The starting design was a 65-residue minibinder that laid two helices and their connecting loop against a largely helical surface of its target, an RNA polymerase sigma-70 factor from Chitinophagaceae.

Target sequence: MIAALKEDNLLAFNEVYYAYHKKIYHFILRKTKSSFLAEEVTQLTFIKCWNYRASLDENLGIDIQLFRIARTTLVDQLRKTTAYQEKVIHVVNSYLIPQDELWNRMAEKELQQQLAKAMEEMPPMRRKVFEMSRFKGMSYQQIAHELSLSSRTVEAHIFQATRQLRHYLGPLLLAWWIGNH

Starting design: SDDDEELEEVILEILALFAKKLKKFPSLSPKVKQIIFDVFYDMFDEPISEDNKEKIKKIKEQLSQ

Computed backbone of the complex, before any changes:
């Protein structure tokens, strides 16, 4: 298969694409939580595979080399995400005419409001465990002892609290990060 | 494995820059900044080596100042 790719065989390339494009896509989607990046990185991965096919190692599996290209491409695209290429486009951007200072003040206020909302909507035990850990600085063992819980239960509460905070804060954090590049 | 190390280095660079920008929010307490940092870090969903976890901890500690 790699030898055929090096001979410019488009049928071999098509077979490689259909065998692996979904696997590459889901790999990137899991890493980034962005269907846009997953589509873009997948497309670039196979374009690079074709363009640099002469450099493929015939002694390695094509899958190993495709995932290597995908990881490198992801790294490149993450760096571009911190640039202001696609940024925008969250369309609140007409408000960025006063630029970074106003946007940062709005983001700061919204972050405080979303954090407060997320904390208010947590189940009481999850909120208590999270507050003991993050605001009081207690170890998981100290929390487990004080609340008569197992350490595993404390870890589960912290994990679920972090996921809940991510649900409320994630879109804003991503938009703020992209908008400030 | 080398590819994993390169990805972790990019994540560290992004986290360091994020912390630097977050440090400039005057109305957020240091503990709130660290919570926001933890959420942003969690969004990468990437297993991180123990050596790099220590570097992330040091970046996060800058938010206490």
């Amino acid at each position: 298969m790699i030898a055929a790719l090096k001979e410019d065989n488009l049928l071999a390339f098509n077979e490689v694409y259909y065998a692996y494009h979904k696997k590459i896509y889901h790999f990137i989607l899991r890493k980034t939580k962005s269907s846009f990046l997953a589509e873009e990185v997948t497309q670039l991965t196979f374009i690079k595979c074709w363009n640099y096919r002469a450099s493929l190692d015939e002694n390695l599996g094509i899958d190993i080399q495709l995932f290597r290209i995908a990881r490198t491409t992801l790294v490149d695209q993450l760096r571009k995400t911190t640039a202001y290429q696609e940024k925008v486009i969250h369309v609140v951007n007409s408000y960025l005419i006063p630029q970074d200072e106003l946007w940062n003040r709005m983001a700061e206020k919204e972050l405080q409001q979303q954090l407060a909302k997320a904390m208010e909507e947590m189940p009481p035990m999850r909120r208590k465990v999270f507050e003991m850990s993050r605001f009081k600085g207690m170890s998981y063992q100290q929390i487990a002892h004080e609340l008569s819980l197992s350490s595993r239960t404390v870890e589960a509460h912290i994990f679920q609290a972090t996921r809940q905070l991510r649900h409320y804060l994630g879109p804003l954090l991503l938009a703020w990060w992209i908008g400030n590049h | 494995s080398d590819d994993d190390e390169e990805l972790e280095e990019v994540i560290l660079e992004i986290l360091a820059l994020f912390a630097k920008k977050l440090k400039k929010f005057p109305s957020l307490s240091p503990k709130v900044k660290q919570i926001i940092f933890d959420v942003f870090y969690d969004m990468f969903d990437e297993p991180i080596s123990e050596d790099n976890k220590e570097k992330i901890k040091k970046i996060k500690e800058q938010l206490s100042q």

The binder's first helix ran from the target's Arg71 and Val75 to its Trp176 and Trp177, and the loop lay against the target's Glu108. The second helix covered a hydrophobic patch around the target's Leu173, with acidic side chains reaching nearby arginines and lysines. All structures and outcomes described here were computed, and none was measured in an experiment. Each candidate was built on the parent sequence, the best design up to that point, and compared with it.

Changing the binder's phenylalanine 44 to methionine was predicted to be tolerated. The ring had only grazed the target's Lys31, and methionine hydrogen-bonded to that residue through its backbone, which needs no particular side chain. With no clear gain, the parent sequence stayed.

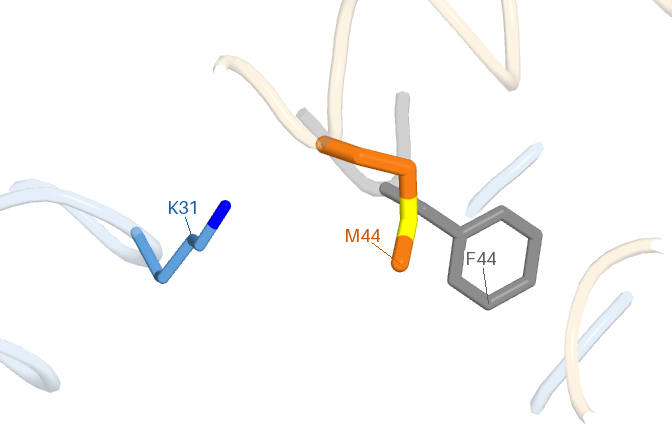
Phenylalanine 44 to methionine beside the target's Lys31, with the old side chain in gray, the new one in orange and the target in blue. In every panel, a dashed line is a polar contact in that particular model; the discussion ignores those that don't recur across predictions.

Aspartate 4 to histidine, in the first helix, was expected to make little difference. Aspartate had formed a salt bridge with the target's Arg71, whereas histidine found no steady partner and the binder shifted. That charge pair appeared dispensable, but the substitution was not kept.

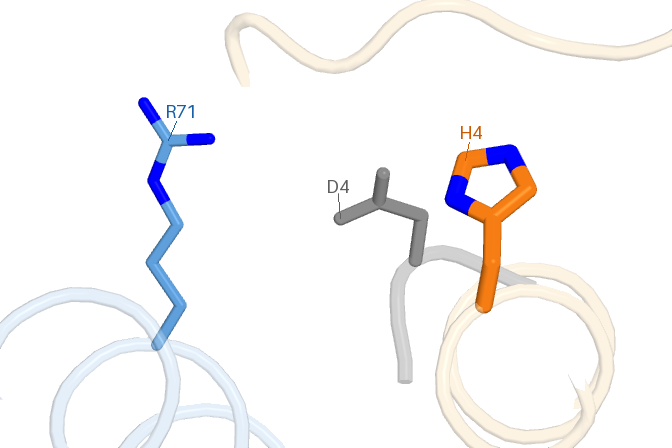
Aspartate 4 to histidine, with the target's Arg71.

The next candidate, aspartate 42 to arginine in the second helix, was expected to hurt. Aspartate had rested on the target's Thr162 and paired with its Arg163 and Arg166. Arginine merely brushed Arg166, and the binder's Asp38 lost its salt bridge to the target's Arg134. A positive charge was probably unwelcome among these arginines, despite new packing elsewhere.

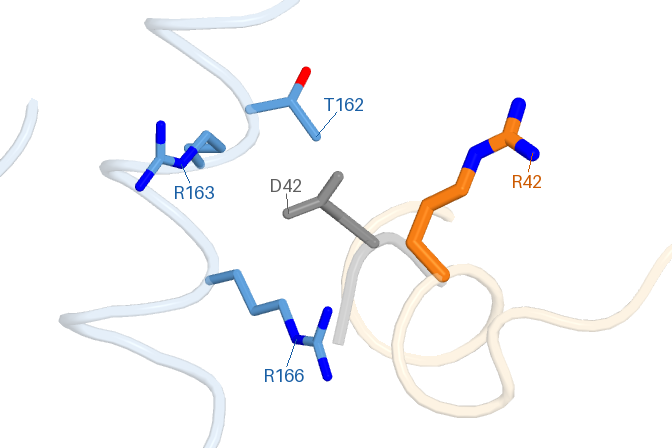
Aspartate 42 to arginine, with the target's Thr162, Arg163 and Arg166.

Together, leucine 17 to histidine and phenylalanine 40 to isoleucine were predicted to be tolerated. Histidine lay against the target's Trp177 as leucine had. Isoleucine kept the contact with the target's Leu173 but no longer reached Trp177, while the binder's Leu22 gained packing on the target's Trp176. These changes may have offset one another, and neither substitution was carried forward.

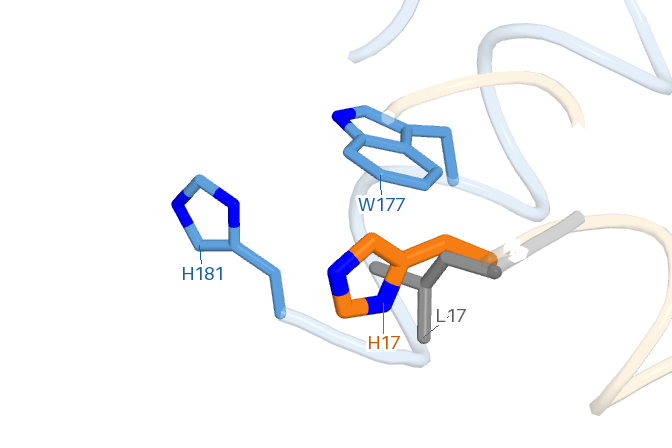
Leucine 17 to histidine, with the target's Trp177 and His181.

In the loop, proline 26 to tyrosine was predicted to be advantageous. Proline had scarcely met the target's Glu108, but tyrosine made a backbone hydrogen bond to it, and the backbone of the binder's Lys24 gained one to the target's Arg105. Proline lacks an amide hydrogen and restricts the chain, so its removal may have mattered more than the new ring. This candidate became the parent sequence.

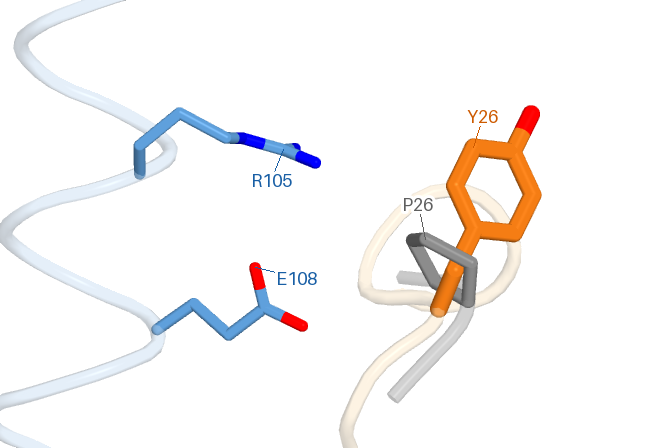
Proline 26 to tyrosine, with the target's Arg105 and Glu108.

Combining tyrosine 26 to asparagine with methionine 43 to phenylalanine was predicted to be severely damaging. Asparagine preserved the backbone bond to the target's Glu108, though the one from the binder's Lys24 disappeared. Methionine had lain among the target's Lys33, Arg166, Gly170, Leu173 and Leu174. Phenylalanine kept only Gly170 and Leu174 of these and turned to the target's Lys31. The rigid ring may have fitted poorly, but neither substitution was tested alone.

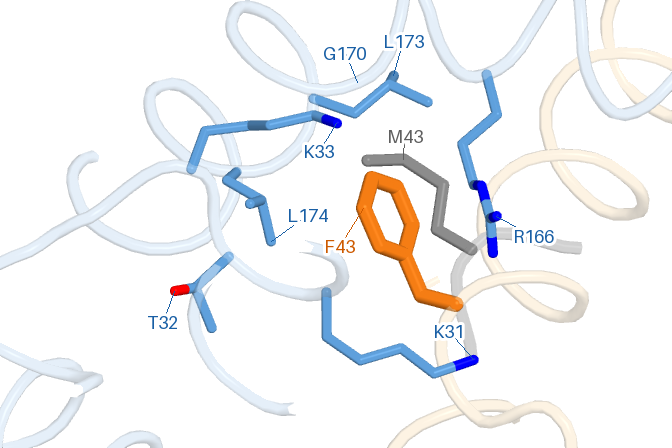
Methionine 43 to phenylalanine, with target residues including Lys31, Lys33, Arg166, Gly170, Leu173 and Leu174.

Proline 47 to leucine, in the second helix, was expected to hurt. Leucine packed against the target's Lys31, which proline had hardly reached, and the binder's Glu6 gained a salt bridge to the target's Arg79. The binder's Lys24 again lost its backbone bond, but overall the contacts did not readily explain the result.

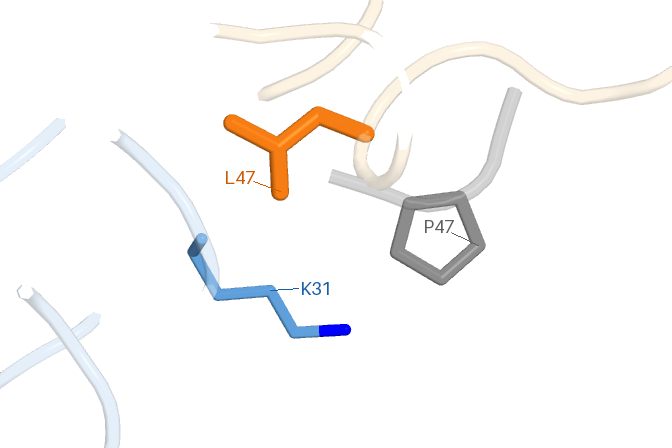
Proline 47 to leucine beside the target's Lys31, with the old binder laid onto the new pose.

A candidate carrying leucine 28 to glutamine was expected to hurt badly. This loop leucine had packed against the target's Glu108 and Gln112, and without it no reliable binding arrangement emerged. Although both partners are polar, their carbon stems offer a nonpolar surface, which leucine presumably covered better than an amide could.

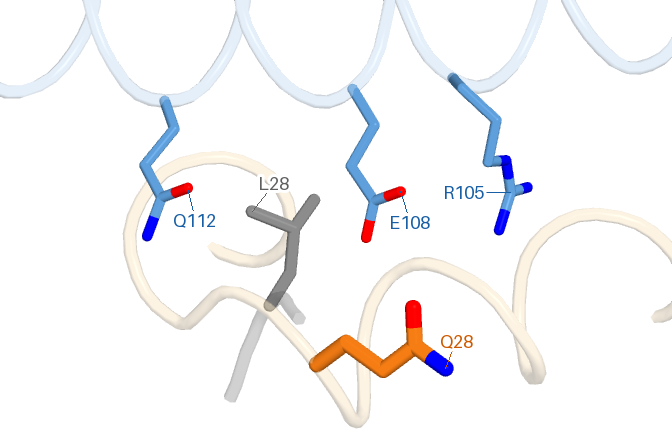
Leucine 28 to glutamine laid onto the earlier design's pose, with the target's Arg105, Glu108 and Gln112.

For phenylalanine 18 to asparagine, the prediction was one of heavy damage. The ring had projected from the first helix onto the target's Leu173, Trp176 and Trp177, and the candidate could not be placed on the target with confidence. A small polar side chain probably left this hydrophobic cluster unfilled.

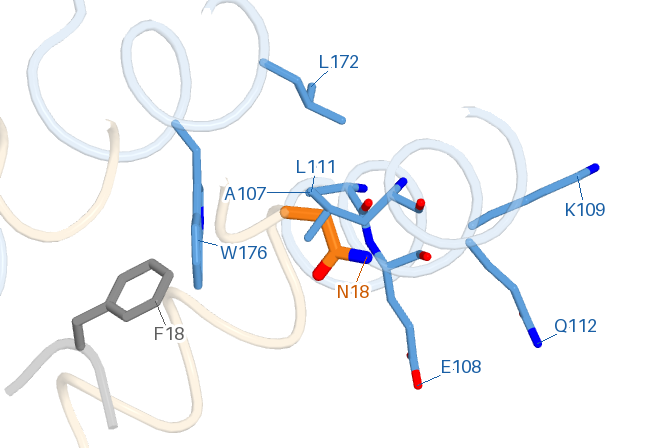
Phenylalanine 18 to asparagine laid onto the earlier design's pose, with target residues including Leu111, Leu172 and Trp176.

Valine 39 to isoleucine and aspartate 45 to serine, both in the second helix, were jointly predicted to be damaging. Isoleucine kept valine's partners, the target's Leu165, Arg166, Leu169 and Leu173. Serine retained a backbone bond to the target's Lys31 but gave up aspartate's salt bridge and packing with its Arg30. The lost charge was a plausible cause, though crowding by isoleucine could not be excluded.

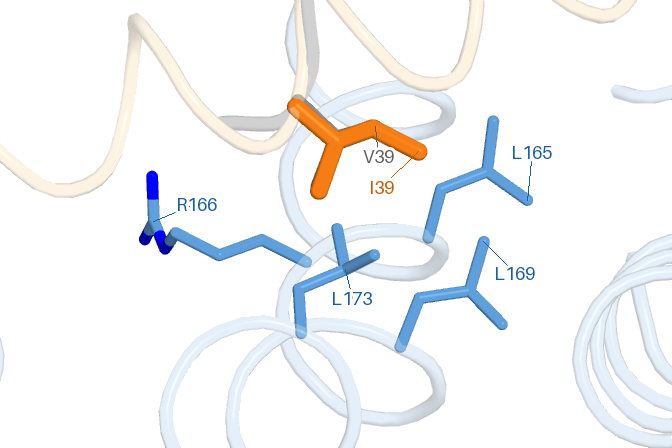
Valine 39 to isoleucine, with the target's Leu165, Arg166, Leu169 and Leu173.

Changing aspartate 38 to tyrosine was expected to hurt. The salt bridge from the second helix to the target's Arg134 vanished, and tyrosine made no lasting contact in return. The binder's Asp42 also left the target's Thr162, suggesting that the charge pair had helped seat this stretch of helix.

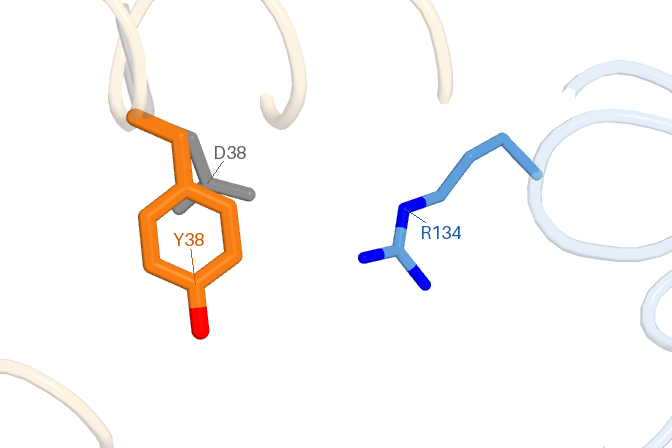
Aspartate 38 to tyrosine, with the target's Arg134.

Back in the loop, phenylalanine 25 to tyrosine was predicted to be highly damaging. Phenylalanine had nestled among the target's Asn104, Glu108, Leu111 and Trp176. Tyrosine lost Leu111 and hydrogen-bonded to the target's Asn104 and Asn180, while the binder's Lys24 and Tyr26 both lost their backbone bonds. Accommodating the added hydroxyl may have pulled the loop out of position.

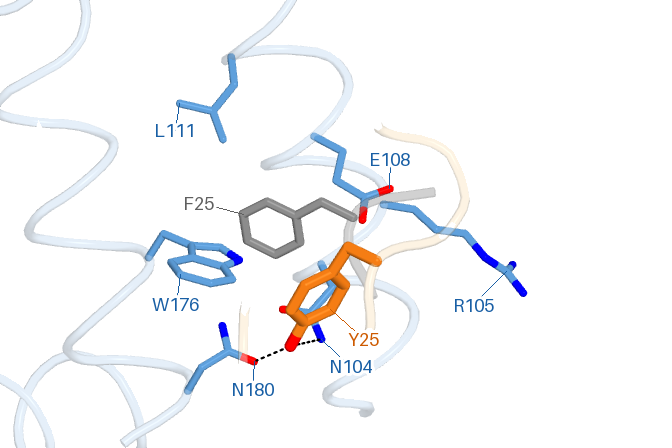
Phenylalanine 25 to tyrosine, with target residues including Asn104, Glu108, Leu111, Trp176 and Asn180.

Valine 32 to tyrosine, early in the second helix, was expected to hurt. Tyrosine kept valine's contact with the target's Leu115 and also reached its Phe135, but the backbone bonds from the binder's Lys24 and Tyr26 were lost. The extra bulk probably displaced the adjoining loop.

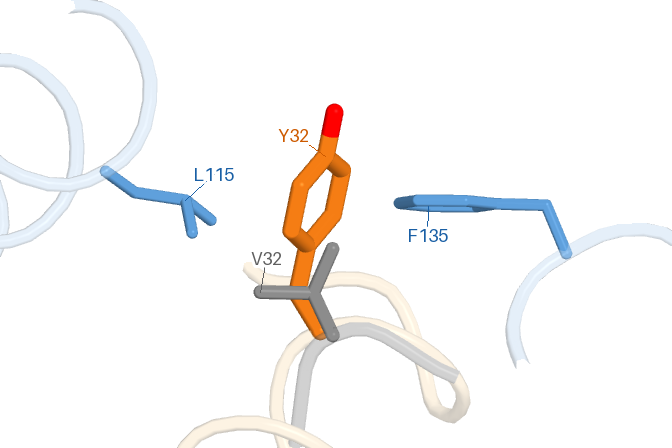
Valine 32 to tyrosine, with the target's Leu115 and Phe135.

Phenylalanine 25 to leucine was expected to help. Leucine still packed against the target's Asn104, Glu108 and Trp176, and the loop's backbone bonds survived. Like tyrosine, it gave up the target's Leu111, so that contact could not explain their opposite outcomes. A smaller nonpolar side chain seemed to suit the space better, and this candidate became the parent sequence.

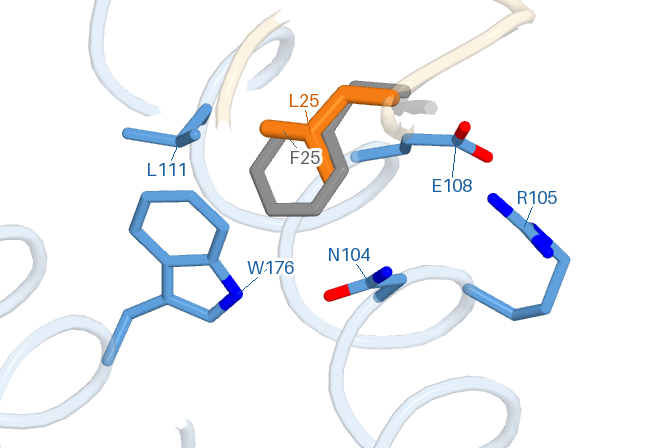
Phenylalanine 25 to leucine, with the target's Asn104, Arg105, Glu108, Leu111 and Trp176.

Pairing glutamate 13 to lysine with proline 47 to leucine was predicted to be advantageous. Neither original residue had held a steady contact. Lysine formed a salt bridge from the first helix to the target's Glu86, and leucine packed against the target's Lys31. The binder shifted, its Asp3 and Glu6 engaging the target's Arg71 and Arg79 respectively, while its Asp42 let go of the target's Arg163. Charge reversal opposite Glu86 made chemical sense, but lysine was never tried alone, and leucine's earlier poor showing came on a different parent sequence. Both substitutions were carried forward.

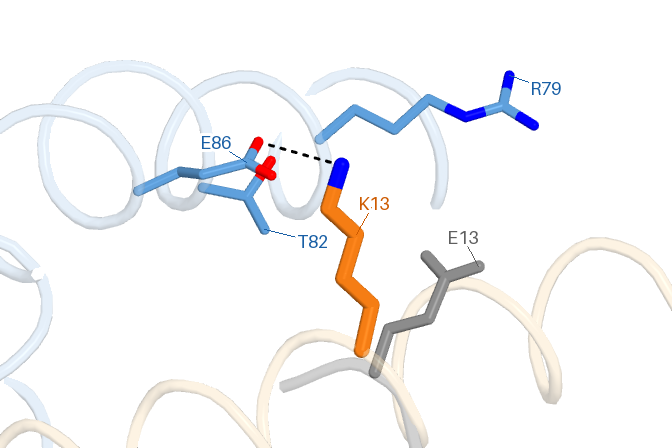
Glutamate 13 to lysine, with the target's Arg79, Thr82 and Glu86.

Leucine 7 to methionine, in the first helix, was expected to hurt greatly. Leucine had packed against the target's Leu74 and Val75, whereas methionine kept Val75 and traded Leu74 for the target's Arg71. The binder's Asp3 lost its salt bridge and its Glu6 lost packing. Leucine's branched shape may have been what settled this end of the helix.

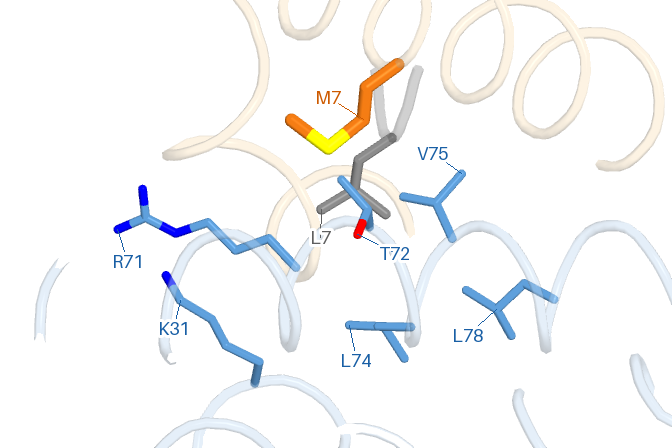
Leucine 7 to methionine, with target residues including Arg71, Leu74, Val75 and Leu78.

The best design therefore carried glutamate 13 to lysine, phenylalanine 25 to leucine, proline 26 to tyrosine and proline 47 to leucine. It was predicted to be far better than the start, with a confidently modelled interface.

Final design: SDDDEELEEVILKILALFAKKLKKLYSLSPKVKQIIFDVFYDMFDELISEDNKEKIKKIKEQLSQ

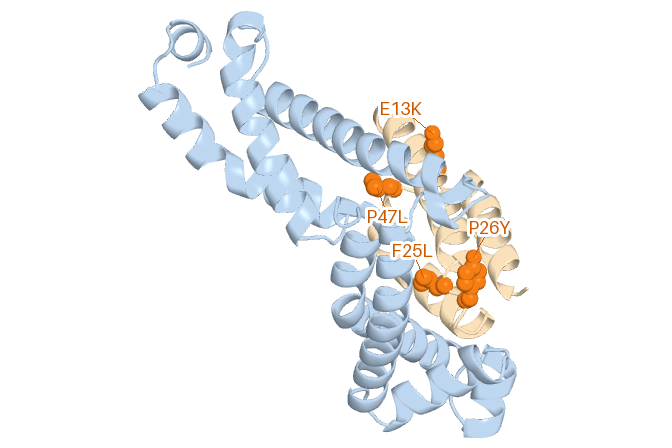
The whole final complex, with the target in pale blue, the binder in pale orange and the side chains that differ from the start as orange spheres.

Against this target, the predictions favored well-fitted nonpolar side chains: the binder's Phe18 on the target's Trp176 and Trp177, its Leu28 on the target's Glu108 and Gln112, and its Leu7 on the target's Leu74 and Val75. In the binder's loop they favored leucine at position 25 and tyrosine over proline at 26, with the backbone able to bond to the target's Arg105 and Glu108. The second helix did best with compact Val32 and with Asp38 and Asp42 facing the target's Arg134 and Arg166. Support for the binder's Lys13, Val39, Met43, Asp45 and Leu47 came only from paired substitutions and was less certain.

The predictions disfavored polar replacements at binder positions 18 and 28, methionine at 7, tyrosine at 25, 32 or 38, and a positive charge at 42. An added contact was no guarantee of improvement, particularly when it came at the expense of the loop's backbone hydrogen bonds.